Scientist: The target is a formyltransferase family protein from Alphaproteobacteria: MTGTAPDWWRRPRRICALVDNDSWILPHAERLVAAVRADGDECVLARRADDVPRGEVAFLLGCVHIVPPDVLARNRLTLVVHESALPRGRGFAPMTWAVLDGADRIPVSLIEAAEAADEGDVFATTEIVLDGTELCDALRAAQGAATVEICLDVLRRPAPPVGRPQTGTPSWHPRRRPADSRLDPHATLAAQFDLLRVVDNERYPAFFEHRGRRYRLAIHDDGPAQKADHAP

The starting minibinder is: MYEDLSPEERDKNYKEYLKAEKKLFKAVDKYVEKHGLSPEEAEALFHMAAKALLESFGFGGKFGIILKEFMSILLDD

Folding the sequences together gives this model.
């Protein structure tokens, strides 16, 4: 008797995905928009917060700008994806920090956008599973897939999701800087592999210094290891 | 005050806001690095900066900050 969804949760709903910069997540946001439309809702991709329409749910997927109060008021739920088991891992680059800590299972939380960063109620959780071989592009693909799936899973529920306050001791990740991609030229590649996994070859490449000069590296996945090289 | 603007005036005001936001956040980030602030102290400073910025452009009320993605704006020259 109490399981009837409110009118605003019945399709068609007005859904928005916001990507406010030239983010790697943009093609994933486009896939989300297409899937939401295929499920029978209206959905738009907004590229500026000011362009977010009024509606039921807005997903903030690749956002680097403050979301002003009048924009937050436009939707009943304004939700953010964060790759940690909140309140642990608040702050910058949660996916990167999880990889650097050696995680092969990364919790993903869908939370309400809040004035205090990453303190919003948790509306859904899922998990990214890694095998330890993924470089930056594959990590981003896994993150994008988990983002699309958690957003769709929420929208496919028969009733609106219920937010739960974060409980437990919070922890915060600092901002990573380009200097944090420094390799130790005297350590093995294997010992530094998780650092090599999170570097971005273009924006913050791995580098090392030797004989008074700085050398940048680009790392690429060449596929499965071979027993022997073609040439001896 | 914001609601008194035409659509064209709102667009211009928003673009000015974004320029100010970028400059302010770069300055905050430099201060955080120079003084070795803890992640909690850094979050508090970004929050205070965000609030001051919003007030100076006439925005009141609850807003949202998403820290995880700031790498792209702080790296963009």
């Amino acid at each position: 008797m109490t399981g009837t969804a409110p009118d605003w949760w019945r399709r068609p709903r007005r859904i928005c995905a916001l990507v406010d910069n030239d983010s790697w997540i943009l093609p994933h946001a486009e896939r989300l928009v297409a899937a939401v439309r295929a499920d029978g809702d209206e959905c738009v991709l907004a590229r500026r917060a000011d362009d977010v329409p009024r509606g039921e749910v807005a997903f903030l997927l690749g956002c680097v700008h403050i979301v002003p109060p009048d924009v937050l008021a436009r939707n009943r739920l304004t939700l953010v994806v964060h790759e940690s088991a909140l309140p642990r891992g608040r702050g910058f680059a949660p996916m990167t920090w999880a990889v650097l800590d050696g995680a092969d299972r990364i919790p993903v939380s869908l939370i309400e956008a809040a004035e205090a960063a990453d303190e919003g109620d948790v509306f859904a959780t899922t998990e990214i599973v890694l095998d330890g071989t993924e470089l930056c592009d594959a990590l981003r693909a896994a993150q994008g897939a988990a983002t699309v799936e958690i957003c769709l899973d929420v929208l496919r529920r028969p009733a609106p999701p219920v937010g739960r306050p974060q409980t437990g001791t919070p922890s915060w990740h600092p901002r990573r800087r380009p200097a944090d991609s420094r390799l130790d030229p005297h350590a093995t590649l294997a010992a530094q592999f998780d650092l090599l996994r999170v570097v971005d070859n273009e924006r913050y490449p791995a580098f090392f210094e030797h004989r008074g000069r700085r050398y940048r590296l680009a790392i690429h996945d060449d596929g499965p290891a071979q027993k022997a090289d073609h040439a001896p | 005050m914001y609601e008194d603007l035409s659509p064209e005036e709102r667009d211009k005001n928003y673009k000015e806001y974004l320029k100010a936001e970028k400059k302010l956040f770069k300055a905050v980030d430099k201060y955080v690095e120079k003084h070795g602030l803890s992640p909690e102290e850094a979050e508090a400073l970004f929050h205070m900066a965000a609030k001051a910025l919003l007030e100076s452009f006439g925005f009141g009320g609850k807003f949202g900050i998403i820290l995880k993605e700031f790498m792209s704006i702080l790296l963009d020259d």

Colleague: Every structure and binding effect here is computed rather than measured.

Scientist: What does p.Glu43Tyr do in the binder's second helix?

Colleague: Predicted binding is far weaker. Glu43 hydrogen-bonds to the target's Ala117 backbone and rests against its Trp172. The variant cannot be placed reliably, so a poor fit for the bulky ring is only an inference.

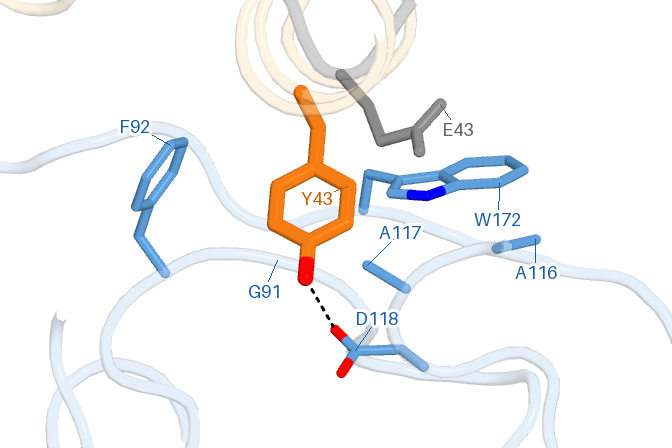
Binder p.Glu43Tyr, with the old side chain gray, the new one orange, and target residues including Ala117 and Trp172 blue. These views use one predicted model apiece and draw its polar contacts as dashes; the description keeps to bonds found in a majority of the models.

Scientist: And p.Asp11Glu in the first helix, with p.Leu75Ala in the tail?

Colleague: That variant comes out behind in the prediction. Glu11 keeps the salt bridge to target Arg48, while Ala75 retains target Tyr204 but loses Pro178. Binder Ile65 and Phe70 also lose contacts, and neither substitution can be blamed alone.

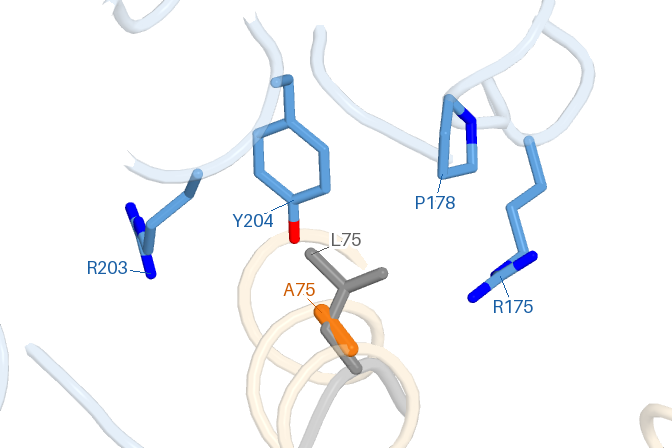
Binder p.Leu75Ala near target Pro178 and Tyr204.

Scientist: What about two loop substitutions, p.Gly64Val and p.Leu74Asn?

Colleague: They bring a large predicted gain, and this variant becomes the parent. Val64 keeps glycine's backbone hydrogen bond to target Val67 and adds packing against target Leu72, Ala113 and Ala114. Asn74 gives up leucine's contact with target Arg175, and binder Phe63 and Ile65 lose backbone bonds. Covering that nonpolar patch may outweigh the losses, though the substitutions are not separated.

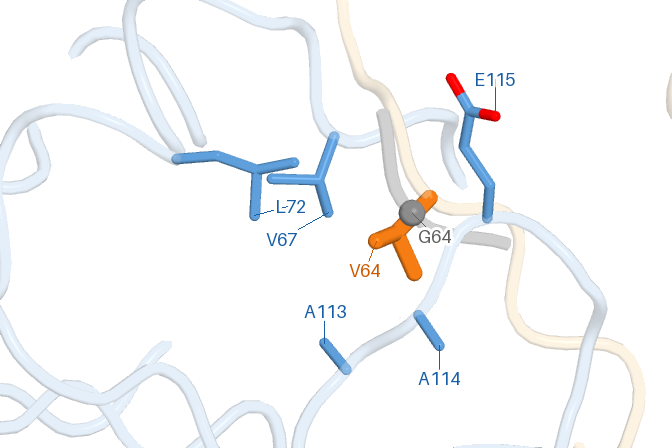
Binder p.Gly64Val among target Val67, Leu72, Ala113 and Ala114.

Scientist: How do p.Phe25Trp and p.Lys68Ser fare, in the first and third helices?

Colleague: The modelled interface deteriorates. Trp25 still meets target Ile66. Ser68 keeps target Pro94 but loses lysine's salt bridge to Glu83 and its bonds to the Val81 and Ala93 backbones. Serine's short reach and missing charge plausibly contribute.

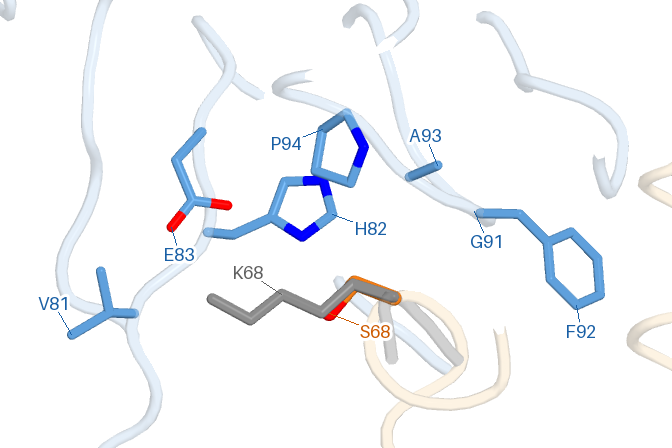
Binder p.Lys68Ser beside target Val81, Glu83 and Pro94.

Scientist: Suppose p.Arg10Trp, in the first helix, accompanies p.Glu43Ala?

Colleague: Predicted binding is greatly reduced, with no dependable arrangement of the complex. The pair removes a positive charge near target Arg74, along with the carboxylate that bonds to target Ala117. The latter may matter, but the added tryptophan could too.

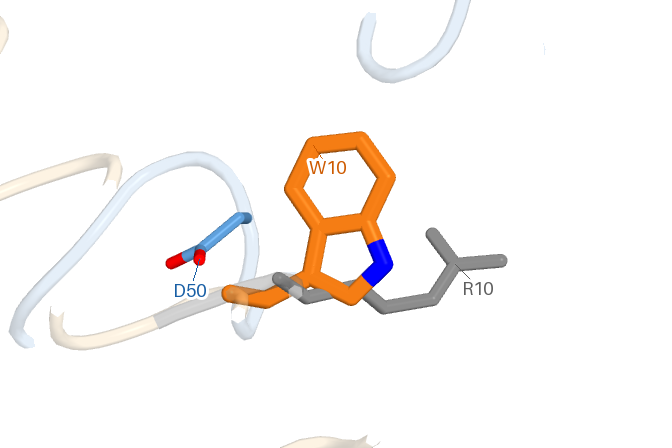
Binder p.Arg10Trp, overlaid on the parent's pose, with target Asp50.

Scientist: What happens with p.Asp29Asn in the first helix?

Colleague: There is a large predicted loss. Asp29 forms salt bridges with target Arg175 and Arg177, whereas Asn29 offers only a hydrogen bond to Arg175. Since the side chains are similar in size, negative charge is probably what suits these arginines.

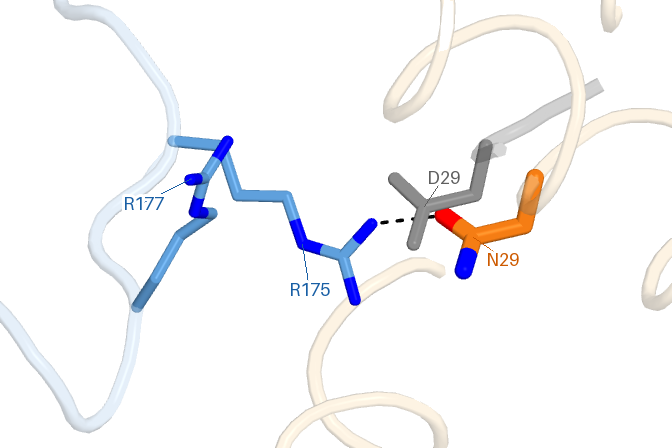
Binder p.Asp29Asn with target Arg175 and Arg177.

Scientist: And p.Glu43Met?

Colleague: It comes out far behind in the prediction. Methionine touches target Ala117 but loses the backbone hydrogen bond and the contact with Trp172. Similar length apparently cannot replace glutamate's polar tip.

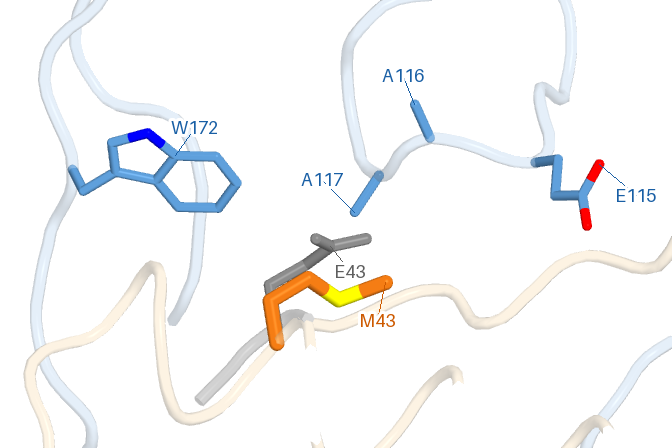
Binder p.Glu43Met near target Ala117 and Trp172.

Scientist: What follows from p.Asp11Lys with p.Phe59Trp, in the loop after the second helix?

Colleague: Predicted binding is essentially unchanged, so the parent stays. Lys11 loses the salt bridge to target Arg48, and Trp59, like phenylalanine, only grazes the surface around target Pro69. That bridge seems dispensable, unless the substitutions offset each other.

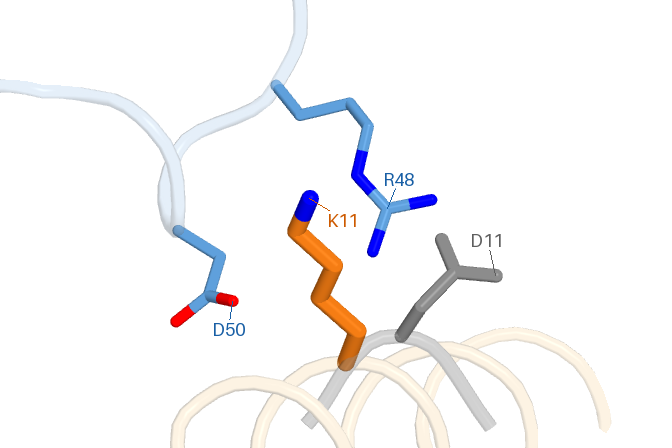
Binder p.Asp11Lys beside target Arg48 and Asp50.

Scientist: In that same loop, what does p.Lys62Glu do?

Colleague: It comes out about level in the prediction and is not kept. Glu62 still lies against target Glu115 and adds a hydrogen bond to its backbone, but brings like charges together. The effects may cancel.

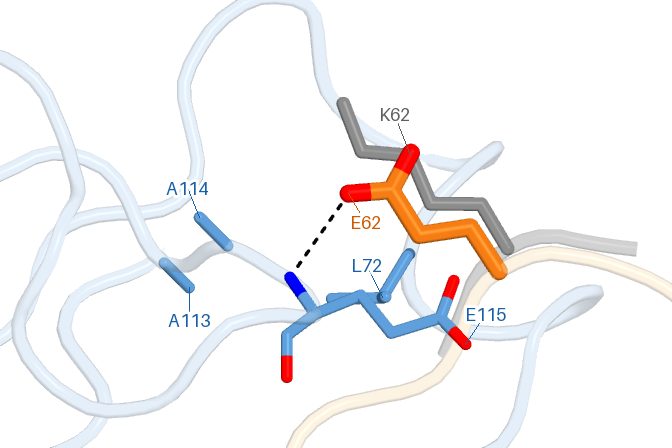
Binder p.Lys62Glu near target Ala114 and Glu115.

Scientist: How about p.Val64Ser with p.Phe70Ile in the third helix?

Colleague: There is no clear predicted gain or loss, and the parent remains. Ser64 keeps target Val67 and Leu72, trading its packing against Ala113 and Ala114 for a hydrogen bond to the Ala114 backbone. Ile70 makes only glancing contacts. A small polar residue seems tolerable at position 64, at least in this pairing.

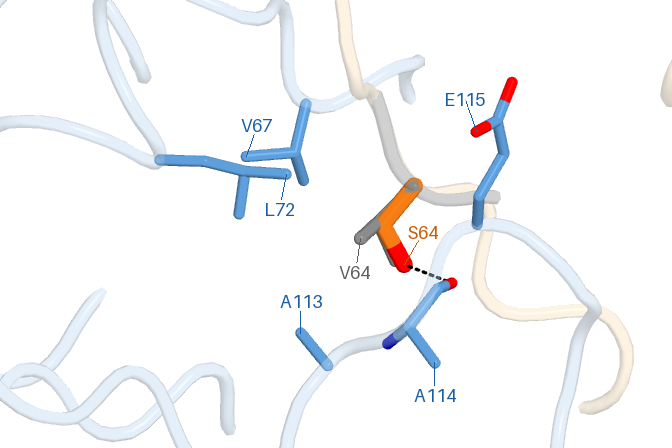
Binder p.Val64Ser among target Val67, Leu72 and Ala114.

Scientist: And the neighbouring loop substitution p.Phe63Trp?

Colleague: The modelled interface deteriorates sharply. Trp63 keeps target Ile66, adds Pro68 and Pro69, and hydrogen-bonds to Glu115, although binder Lys62 loses its contact there. These mostly richer contacts do not explain the result.

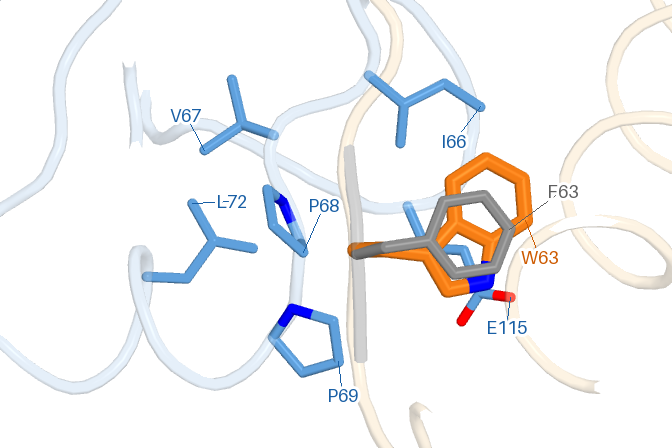
Binder p.Phe63Trp with target Ile66, Pro68, Pro69 and Glu115.

Scientist: What do p.Leu67Val and p.Ser72Trp do in the third helix?

Colleague: Together they make predicted binding much weaker. Val67 still meets target Gly91, Phe92 and Ala117. Trp72 keeps the backbone bond to target Arg203 and adds packing with Arg140 and Tyr204. With no partner lost, the cause is unclear.

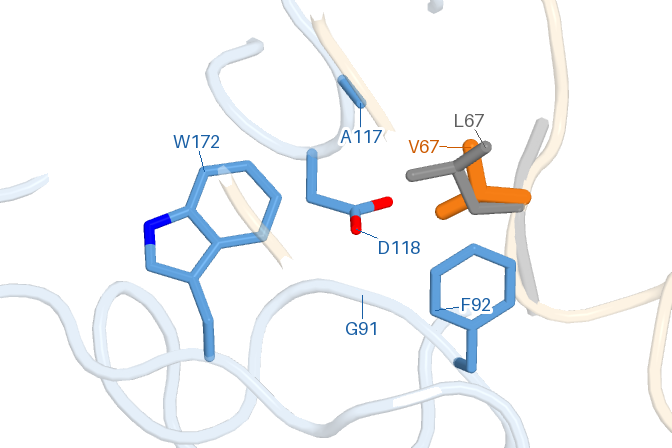
Binder p.Leu67Val beside target Gly91, Phe92 and Ala117.

Scientist: And p.Tyr14Leu with p.Glu21Val, both in the first helix?

Colleague: The predicted loss is large, and the binder's placement becomes uncertain. In the parent, Tyr14 leans on target Arg48, while Glu21 hydrogen-bonds to target His65 and the Ile66 backbone. Valine's side chain cannot make those bonds, which may be part of the reason.

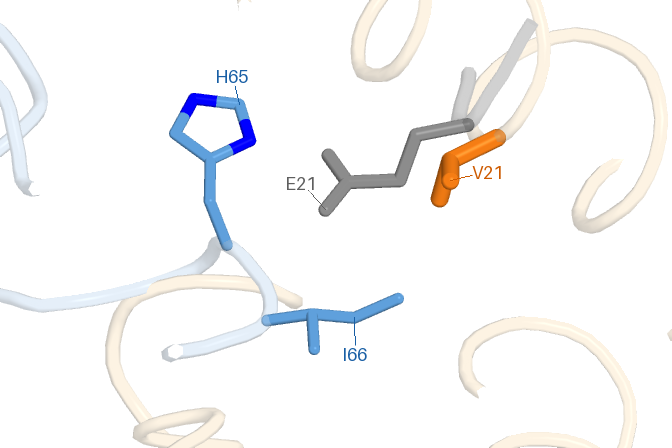
Binder p.Glu21Val, overlaid on the parent's pose, with target His65 and Ile66.

Scientist: What if p.Glu21Tyr is paired with p.Phe70Met?

Colleague: That variant falls far behind in the prediction. Tyr21 still touches target His65 and Ile66, but exchanges glutamate's hydrogen bonds for one to the target's Val64 backbone. Met70 reaches target Phe92, while binder Phe25 loses target Ile66. Both variants at position 21 suggest glutamate's bonding matters, though neither isolates it.

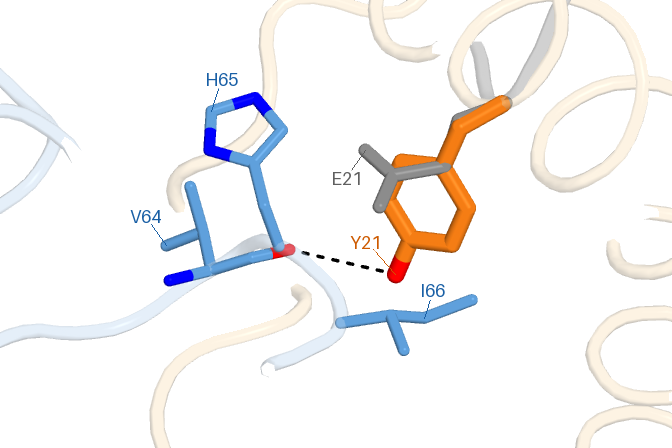
Binder p.Glu21Tyr near target Val64, His65 and Ile66.

Scientist: How does p.Glu69Phe fare in the third helix?

Colleague: Predicted binding is reduced. Glutamate only brushes the target here, whereas phenylalanine settles against target Leu61, Gly62, Cys63 and Val64. The added packing leaves the loss unexplained.

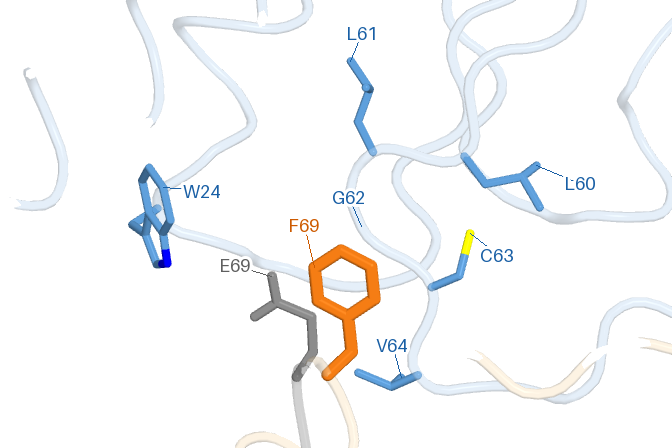
Binder p.Glu69Phe beside target Leu61, Gly62, Cys63 and Val64.

Scientist: What about p.Glu43Asp?

Colleague: Predicted binding is weaker, though the drop is smaller than with methionine. Asp43 keeps the charge and the contact with target Trp172 but loses Ala117, probably because it is one carbon shorter.

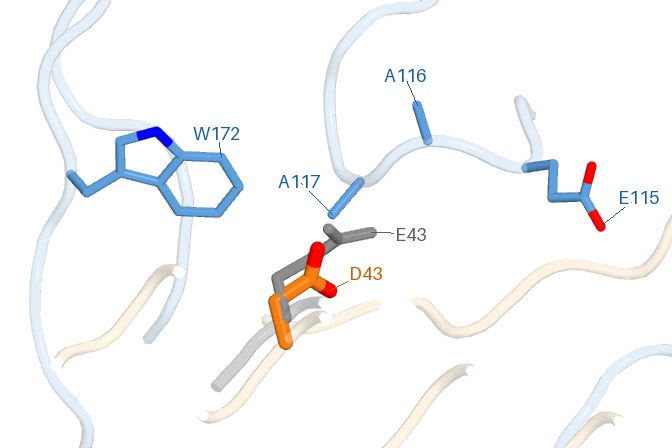
Binder p.Glu43Asp with target Ala117 and Trp172.

Scientist: And p.Glu40Asn in the second helix, together with p.Phe63Trp?

Colleague: The modelled interface deteriorates greatly. Asn40 stays against target Trp172 and adds a hydrogen bond to it, while Trp63 again bonds to target Glu115. The contacts offer no clear reason, but p.Phe63Trp alone also gives a large predicted loss, making it the likelier cause.

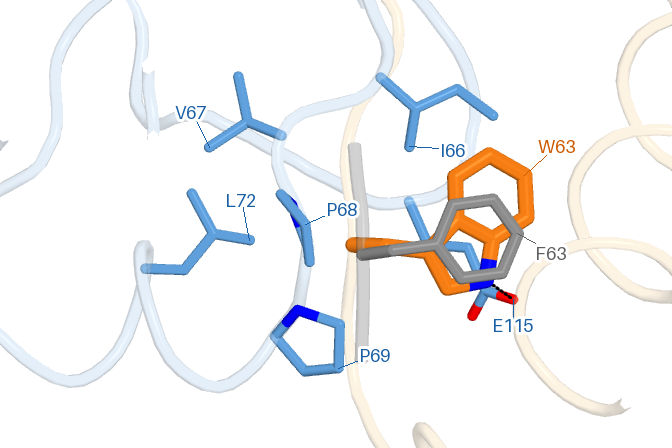
Binder p.Phe63Trp near target Ile66, Pro68 and Glu115.

Scientist: What does p.Tyr17Arg do in the first helix?

Colleague: Predicted binding is improved, and the substitution is kept. Tyrosine hardly reaches target Ile66, whereas arginine forms a salt bridge with target Asp50. Binder Tyr2 also gains a hydrogen bond to that aspartate, and binder Phe59 settles against target Pro68 and Pro69. Pairing a long, positive side chain with the acid probably helps.

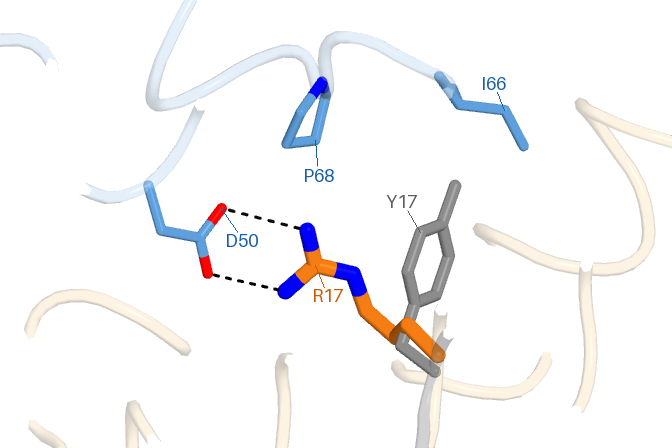
Binder p.Tyr17Arg with target Asp50, Ile66 and Pro68.

Scientist: Which design is best overall?

Colleague: The one carrying p.Tyr17Arg, p.Gly64Val and p.Leu74Asn, which has a confidently modelled interface and comes out far ahead of the start in the prediction: MYEDLSPEERDKNYKERLKAEKKLFKAVDKYVEKHGLSPEEAEALFHMAAKALLESFGFGGKFVIILKEFMSINLDD

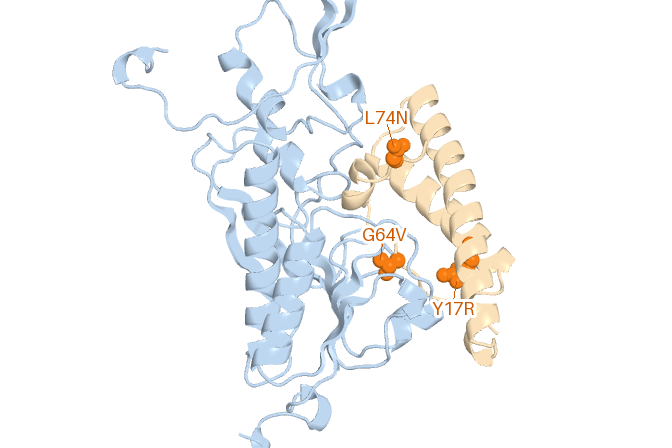
The final complex, with the target pale blue, the binder pale orange, and side chains that differ from the start as orange spheres.

Scientist: So what does this target want from a binder?

Colleague: The predictions favor well-placed charges: binder Arg17 facing target Asp50, binder Asp29 facing target Arg175 and Arg177, and probably binder Lys68 facing target Glu83. They favor glutamate at binder position 43, beside target Ala117 and Trp172, although its hydrogen bond is absent from the final model. Glutamate also seems preferred at binder position 21, beside target His65 and Ile66. In the binder's loop, they favor phenylalanine at 63 and a small side chain at 64 that reaches target Leu72, though the evidence for valine or serine there comes from paired substitutions.

They argue against neutralizing Asp29, shortening or neutralizing Glu43, and placing tryptophan at 63 or phenylalanine at 69. Those larger rings add contacts yet weaken predicted binding, so extra contact alone is a poor guide on this surface.